Engineer: The target is a peptidoglycan binding-like domain-containing protein from Gammaproteobacteria: MVSWPREDLPLSRSERIELQTLLSARQYDAGAPDGIIGANTRKAIRSAQQSFGWPADGYPTHELLENLRKPVGQ

The starting nanobody, numbered sequentially like the target, is: QVQLVESGGGLVQAGGSLRLSCAASGFTSGIYLMYWYRQAPGKEREWVAAIIIVFNESEYADSVKGRFTISRDNAKNTVYLQMNSLKPEDTAVYYCYVLTGREYWGQGTQVTVSA

Predicted structure:
Amino acid sequence: MVSWPREDLPLSRSERIELQTLLSARQYDAGAPDGIIGANTRKAIRSAQQSFGWPADGYPTHELLENLRKPVGQ
Amino acid sequence: QVQLVESGGGLVQAGGSLRLSCAASGFTSGIYLMYWYRQAPGKEREWVAAIIIVFNESEYADSVKGRFTISRDNAKNTVYLQMNSLKPEDTAVYYCYVLTGREYWGQGTQVTVSA
Repeated sequence: MVSWPREDLPLSRSERIELQTLLSARQYDAGAPDGIIGANTRKAIRSAQQSFGWPADGYPTHELLENLRKPVGQ
Repeated sequence: QVQLVESGGGLVQAGGSLRLSCAASGFTSGIYLMYWYRQAPGKEREWVAAIIIVFNESEYADSVKGRFTISRDNAKNTVYLQMNSLKPEDTAVYYCYVLTGREYWGQGTQVTVSA
């Protein structure tokens, strides 16, 4: 059973803003860091996921945020 | 020229407190996101805390939640890390970090927490 316990709870508003800011700082065009996960943000998420060798599903997960927090080149 | 300068490190006994500062200069536009990292001997650098400066919102690693507080002086490009209830495992060099187009790191400040 894969549903409990899970680390895929929705990101908070502050976490979504941080995600958008990190994506933009890495030169992915994530749109404005307003906490709204729209088409531009999802496209940026897919691009980041591809660079990590992950499935590029565009989902704003905690695992994605944690990986983006790492210094570039880790 | 762009600089990040940490200060406030030192030696403190377990249970004590320290306040670190990160002063940023030379950036031509506002800094939107600033991180604190730390690196203990023999370990990789680990993320400690973030502040989203534009919205004055902060996030913390689980290991420091409730003990560390990140804040900003609105009149300055200076971010603070208040570290309370310090433990020996908090011993590390603490770095501030800005990612805006490229990475910018401070020189680091040593924090040593004795048992």

Analyst: Every structure and effect on binding here is a computed best guess, not a measurement.

Engineer: The first candidate is F55Y/E59K/E103L. Binder F55 rests on target I17, E59 hydrogen-bonds to target S14 near E15, and E103 bonds to the target's V72 backbone.

Analyst: It underperforms the starting design in silico, so that remains the reference. No reliable pose emerges. Lysine might suit the acidic E15, but removing the glutamates' hydrogen bonds could outweigh that.

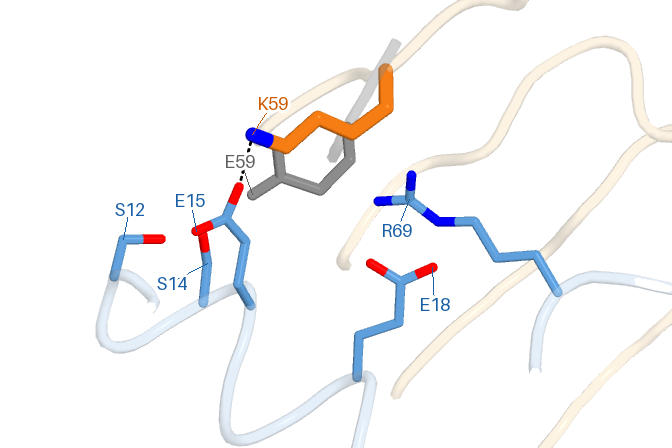
E59K near target S14 and E15, with the old side chain gray, the new one orange and target residues blue. Throughout, dashed lines are the polar contacts of just the one model drawn; the text counts only contacts that most of the models share.

Engineer: What about Y32P/I52W/F55L/Y97H? I52 touches target I17 and E18, F55 shares I17, Y97 grazes target P71 and V72, and Y32 has no lasting contact.

Analyst: That ranks lower, with its placement uncertain. Tryptophan may crowd the target helix, or proline may distort CDR1.

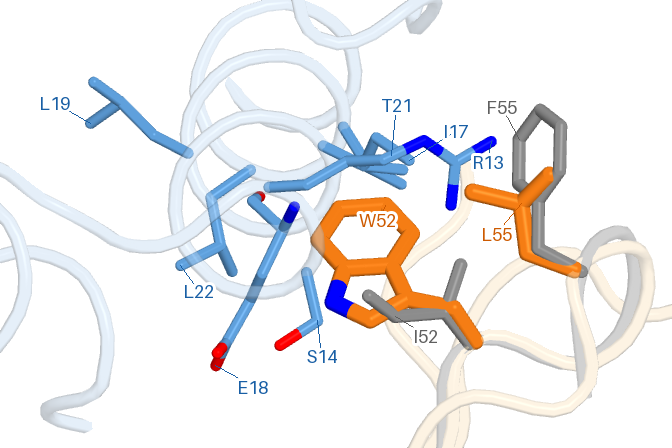
I52W and F55L laid onto the earlier pose, near target I17 and E18.

Engineer: And L33I/E57P/G101A/E103D? L33 lies against target T21 and L22, E57 forms a salt bridge with target R13, and E103 holds the target's V72 backbone. G101 makes no consistent contact.

Analyst: It scores below the reference and finds no dependable pose. Proline cannot keep the salt bridge, and the shorter aspartate may not reach the backbone, though neither is tested alone.

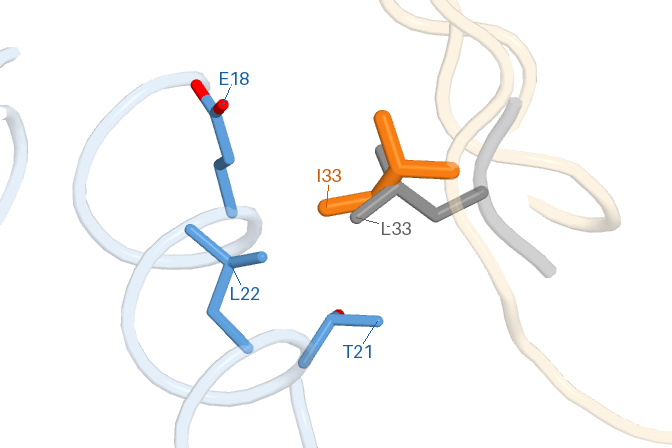
L33I beside target E18, T21 and L22.

Engineer: F55G/E59Y changes the ring on target I17 and the hydrogen-bond partner of target S14.

Analyst: The pair ranks lower, and its position is unresolved. Glycine offers no side chain to cover I17, and tyrosine may fit poorly beside S14.

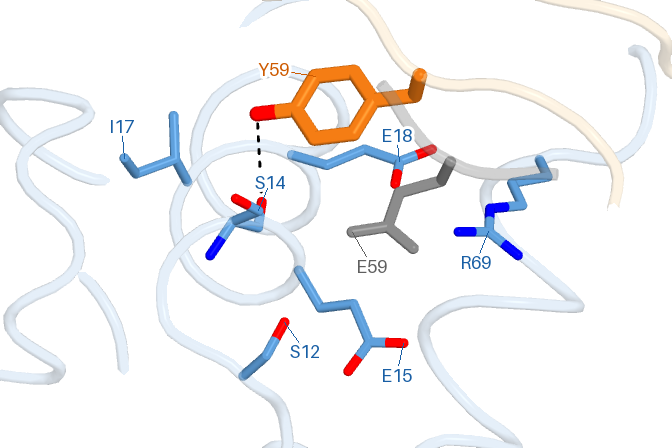
E59Y near target S14, E15 and E18.

Engineer: Next is Y32L/F55V/L99F. Y32 has no regular partner, F55 meets target I17, and L99 touches target A25 and V72.

Analyst: This outperforms the reference in silico and replaces it. L32 reaches target T21, V55 keeps I17, and F99 adds target R26 to its contacts. Broader nonpolar coverage of the helix plausibly helps, but the credit is shared.

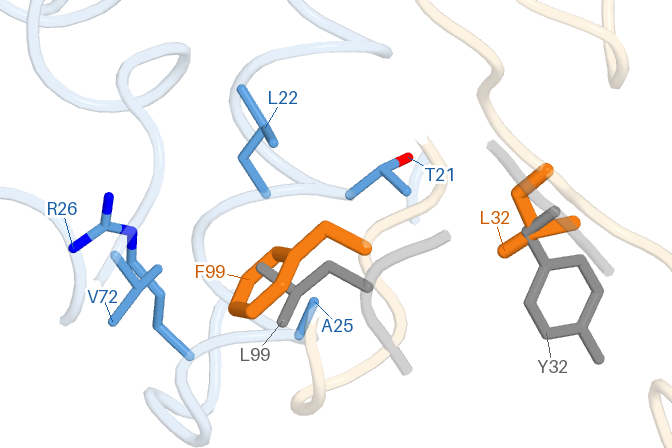
L99F and Y32L with target T21, A25, R26 and V72.

Engineer: How does L33F/E57Q/G101L fare? In this reference, L33 sits against target E18, T21 and L22, E57 hydrogen-bonds to target S14, and G101 brushes target A25.

Analyst: It scores below the reference, without a trustworthy pose. The larger side chains at 33 and 101 may be too bulky against the helix.

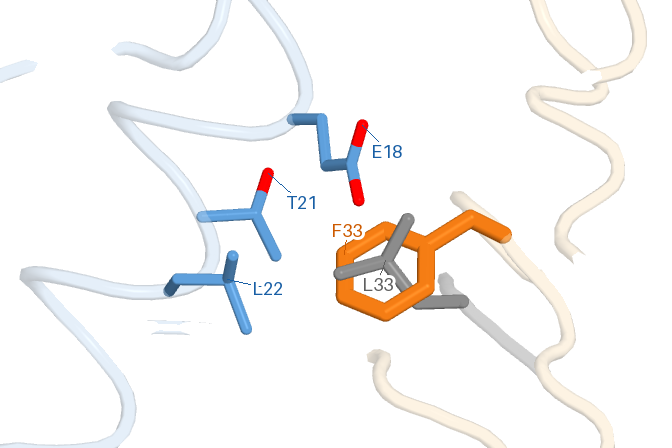
L33F beside target E18, T21 and L22.

Engineer: Take Y35F/Y97Q. Y35 hydrogen-bonds to target E18 and touches R69, while Y97 leans on target P71.

Analyst: It underperforms in silico. F35 only skims target E18 and L22, and Q97 loses hold of P71. Binder F99 trades target R26 and V72 for L22, and E57 loses its bond to S14. Removing the hydroxyl that pairs with E18 may loosen the whole fit, though Y97Q could contribute.

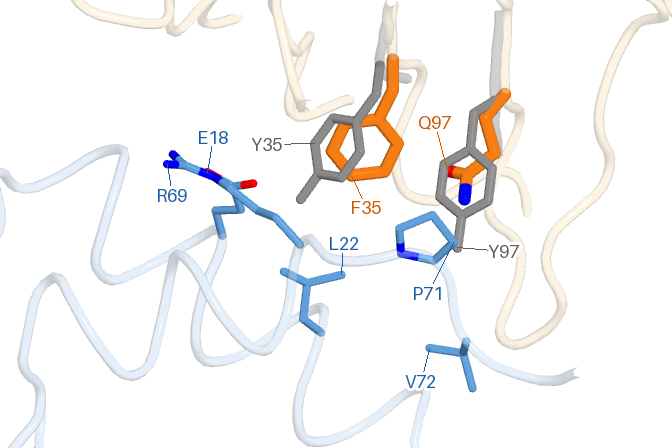
Y35F and Y97Q with target E18, L22, R69 and P71.

Engineer: Then E59L/Y97F? E59 bonds to target S14 and touches the like-charged E15, and Y97 contacts target P71.

Analyst: This ranks lower and cannot be placed with confidence. Every candidate replacing E59 so far has fallen behind, which suggests its hydrogen bond is worth the nearby repulsion, but each carries other edits too.

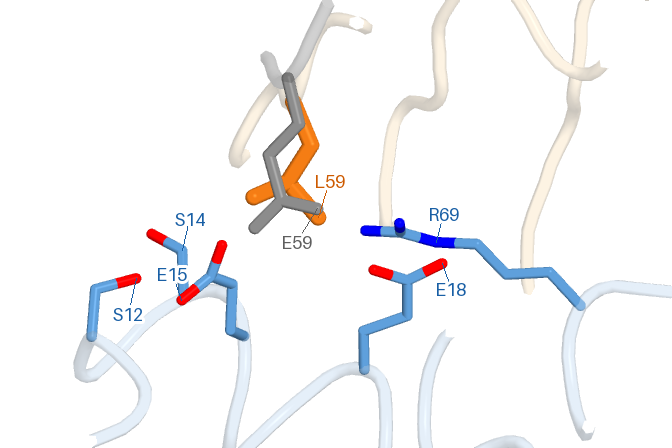
E59L near target S14 and E15.

Engineer: Consider L32G/A50I/I52V/E103L. L32 touches target T21, I52 meets target E18, and A50 grazes it. E103 lies against target P71 and V72, bonding to the V72 and G73 backbone.

Analyst: It scores far below the reference, with no settled pose. Glycine gives up the T21 contact, leucine's side chain cannot hydrogen-bond, and I50 may crowd E18. Their effects cannot be separated.

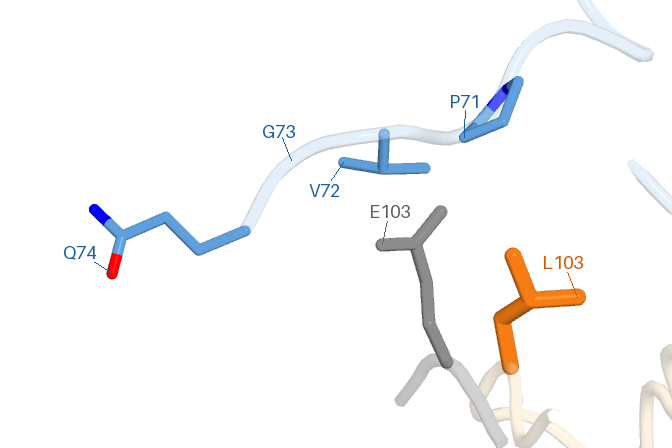
E103L laid onto the earlier pose, near target P71, V72 and G73.

Engineer: What does V54I do? V54 only just reaches target I17.

Analyst: It ranks higher and becomes the reference. I54 settles against target I17 and P33. The extra carbon probably lets it cover a nonpolar patch that valine falls short of.

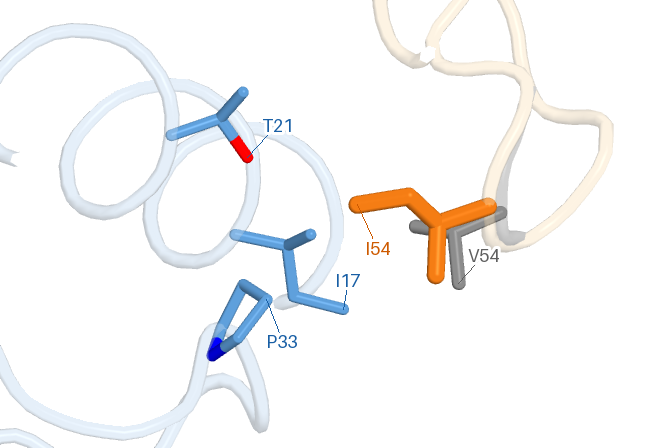
V54I near target I17, T21 and P33.

Engineer: And L33Y, at the leucine against target E18, T21 and L22?

Analyst: Tyrosine underperforms in silico. It keeps T21 and L22 and swaps E18 for target A25. Binder I52 gains T21 and Y97 bonds to the target's V72 backbone, but V55 loses I17 and E57 its bond to S14. The ring seems to shift the binder at CDR2's expense. Candidates with isoleucine or phenylalanine here also trail, so leucine's particular shape may matter.

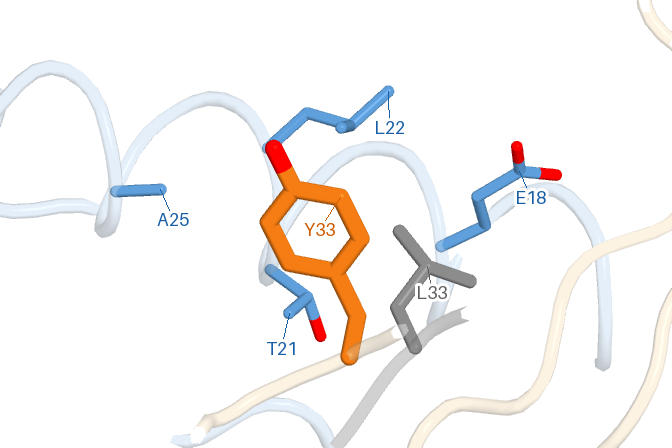
L33Y with target E18, T21, L22 and A25.

Engineer: F99L restores the original leucine. F99 currently touches target A25, R26 and V72.

Analyst: The reversal scores below the reference. L99 keeps only A25, although binder I52 picks up target S14. In this background, the ring's longer reach appears useful.

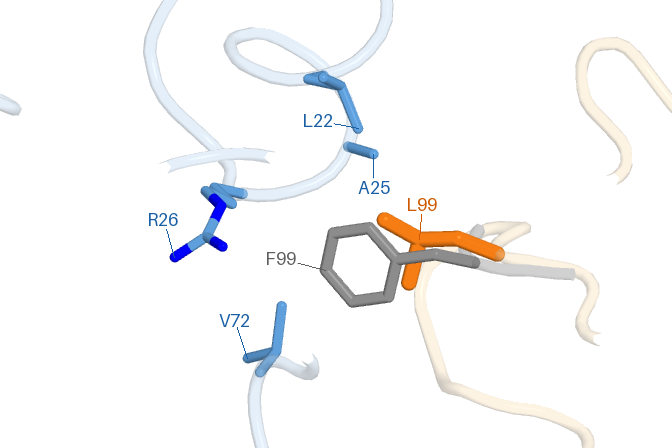
F99L near target A25, R26 and V72.

Engineer: Now G30P/I53A/N56D/F99L. F99 has those same partners, while G30, I53 and N56 make no stable target contact.

Analyst: The combination outperforms the reference in silico and is carried forward. L99 again touches only A25, and the other new residues stay off the target. Binder R45 gains target P71 and V55 gains S14, while E103 lets go of P71 and V72. Since F99L alone ranks lower, the other edits presumably compensate, perhaps by shaping the loops. The contacts do not settle why.

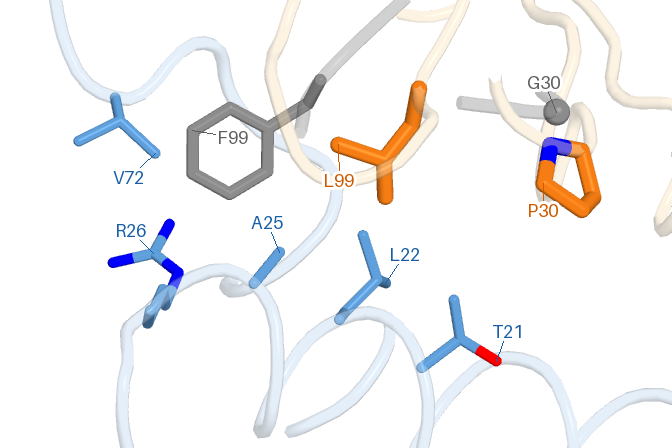
F99L and G30P with target T21, A25, R26 and V72.

Engineer: What about Y35F/I52L? Y35 hydrogen-bonds to target E18 and touches L22, and I52 also rests on E18.

Analyst: It ranks far lower, with no credible pose. Both candidates with Y35F lose ground, which points to the E18 hydrogen bond, although leucine's different branching at 52 may also hurt.

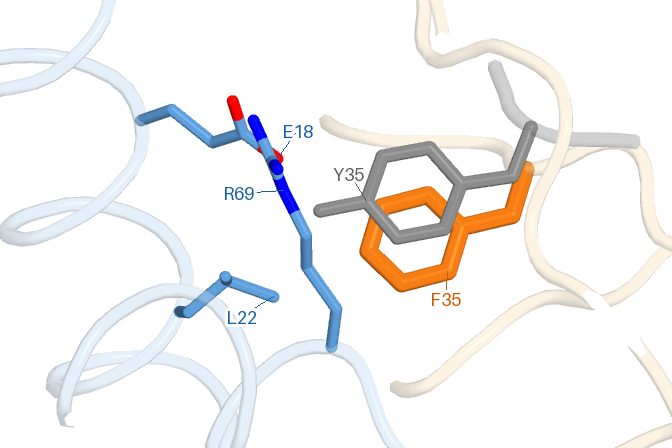
Y35F beside target E18, L22 and R69.

Engineer: And V55Q? V55 sits against target S14 and I17.

Analyst: Glutamine scores far below valine. It hydrogen-bonds to target R13 and still touches I17, but loses S14. An exposed hydrogen bond, competing with water, probably cannot make up for valine's compact nonpolar fit.

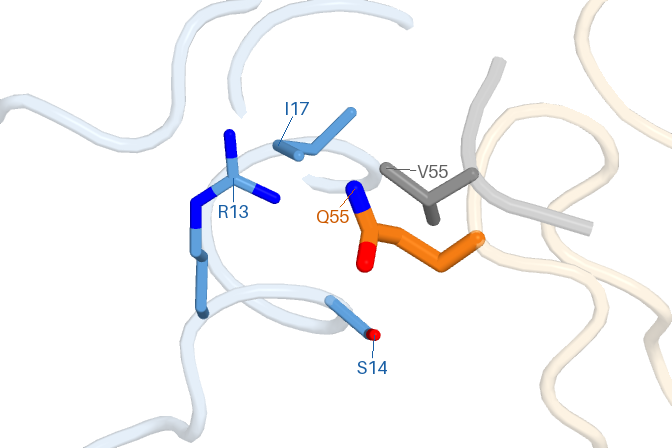
V55Q near target R13, S14 and I17.

Engineer: How about M34I/G101R? Neither old residue holds a contact with the target.

Analyst: It ranks higher and becomes the reference. Neither new residue engages the target either, so contacts do not explain the gain. An effect on the binder's own loops is possible.

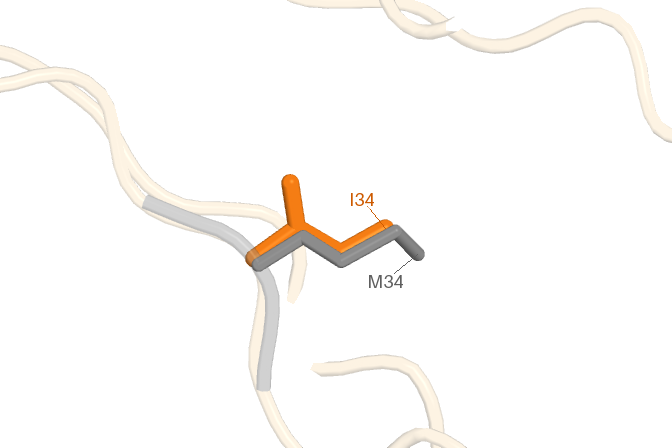
M34I, with no target residue close enough to be drawn.

Engineer: Which design is best overall?

Analyst: That last candidate, which far outperforms the start in silico and has a confidently predicted interface. It carries G30P/Y32L/M34I/I53A/V54I/F55V/N56D/G101R: QVQLVESGGGLVQAGGSLRLSCAASGFTSPILLIYWYRQAPGKEREWVAAIIAIVDESEYADSVKGRFTISRDNAKNTVYLQMNSLKPEDTAVYYCYVLTRREYWGQGTQVTVSA

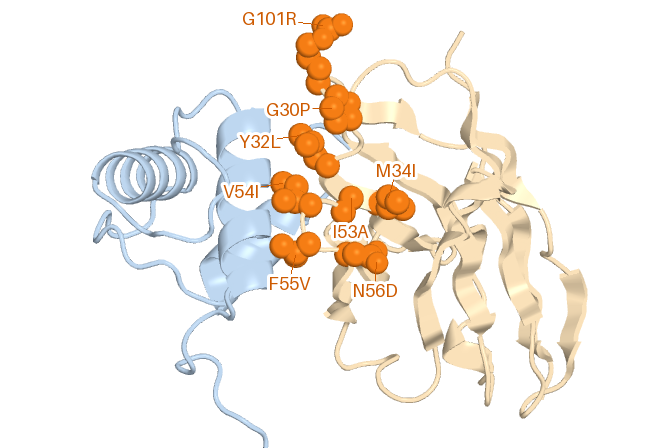
The final complex, with the target pale blue, the binder pale orange and side chains that differ from the start as orange spheres.

Engineer: So what does this target want from a binder?

Analyst: The predictions favor aliphatic side chains along its helix: binder L32 and L33 at target T21 and L22, I52 at E18, I54 at I17 and P33, and V55 at S14 and I17. Position 99 covers target A25, where phenylalanine beats leucine in a direct comparison, though the best design has leucine.

They also favor keeping the hydrogen bonds from binder Y35 to target E18, and from E57 and E59 to target S14, although these residues are only ever changed alongside others. The framework contributes too, with Y37 bonding to the target's R69 backbone, W47 against R69, and R45 and W105 against target P71.

The clearest things to avoid are tyrosine at 33 and glutamine at 55, even though each brings a new predicted hydrogen bond to the interface. Replacing Y35 or E59 also looks risky.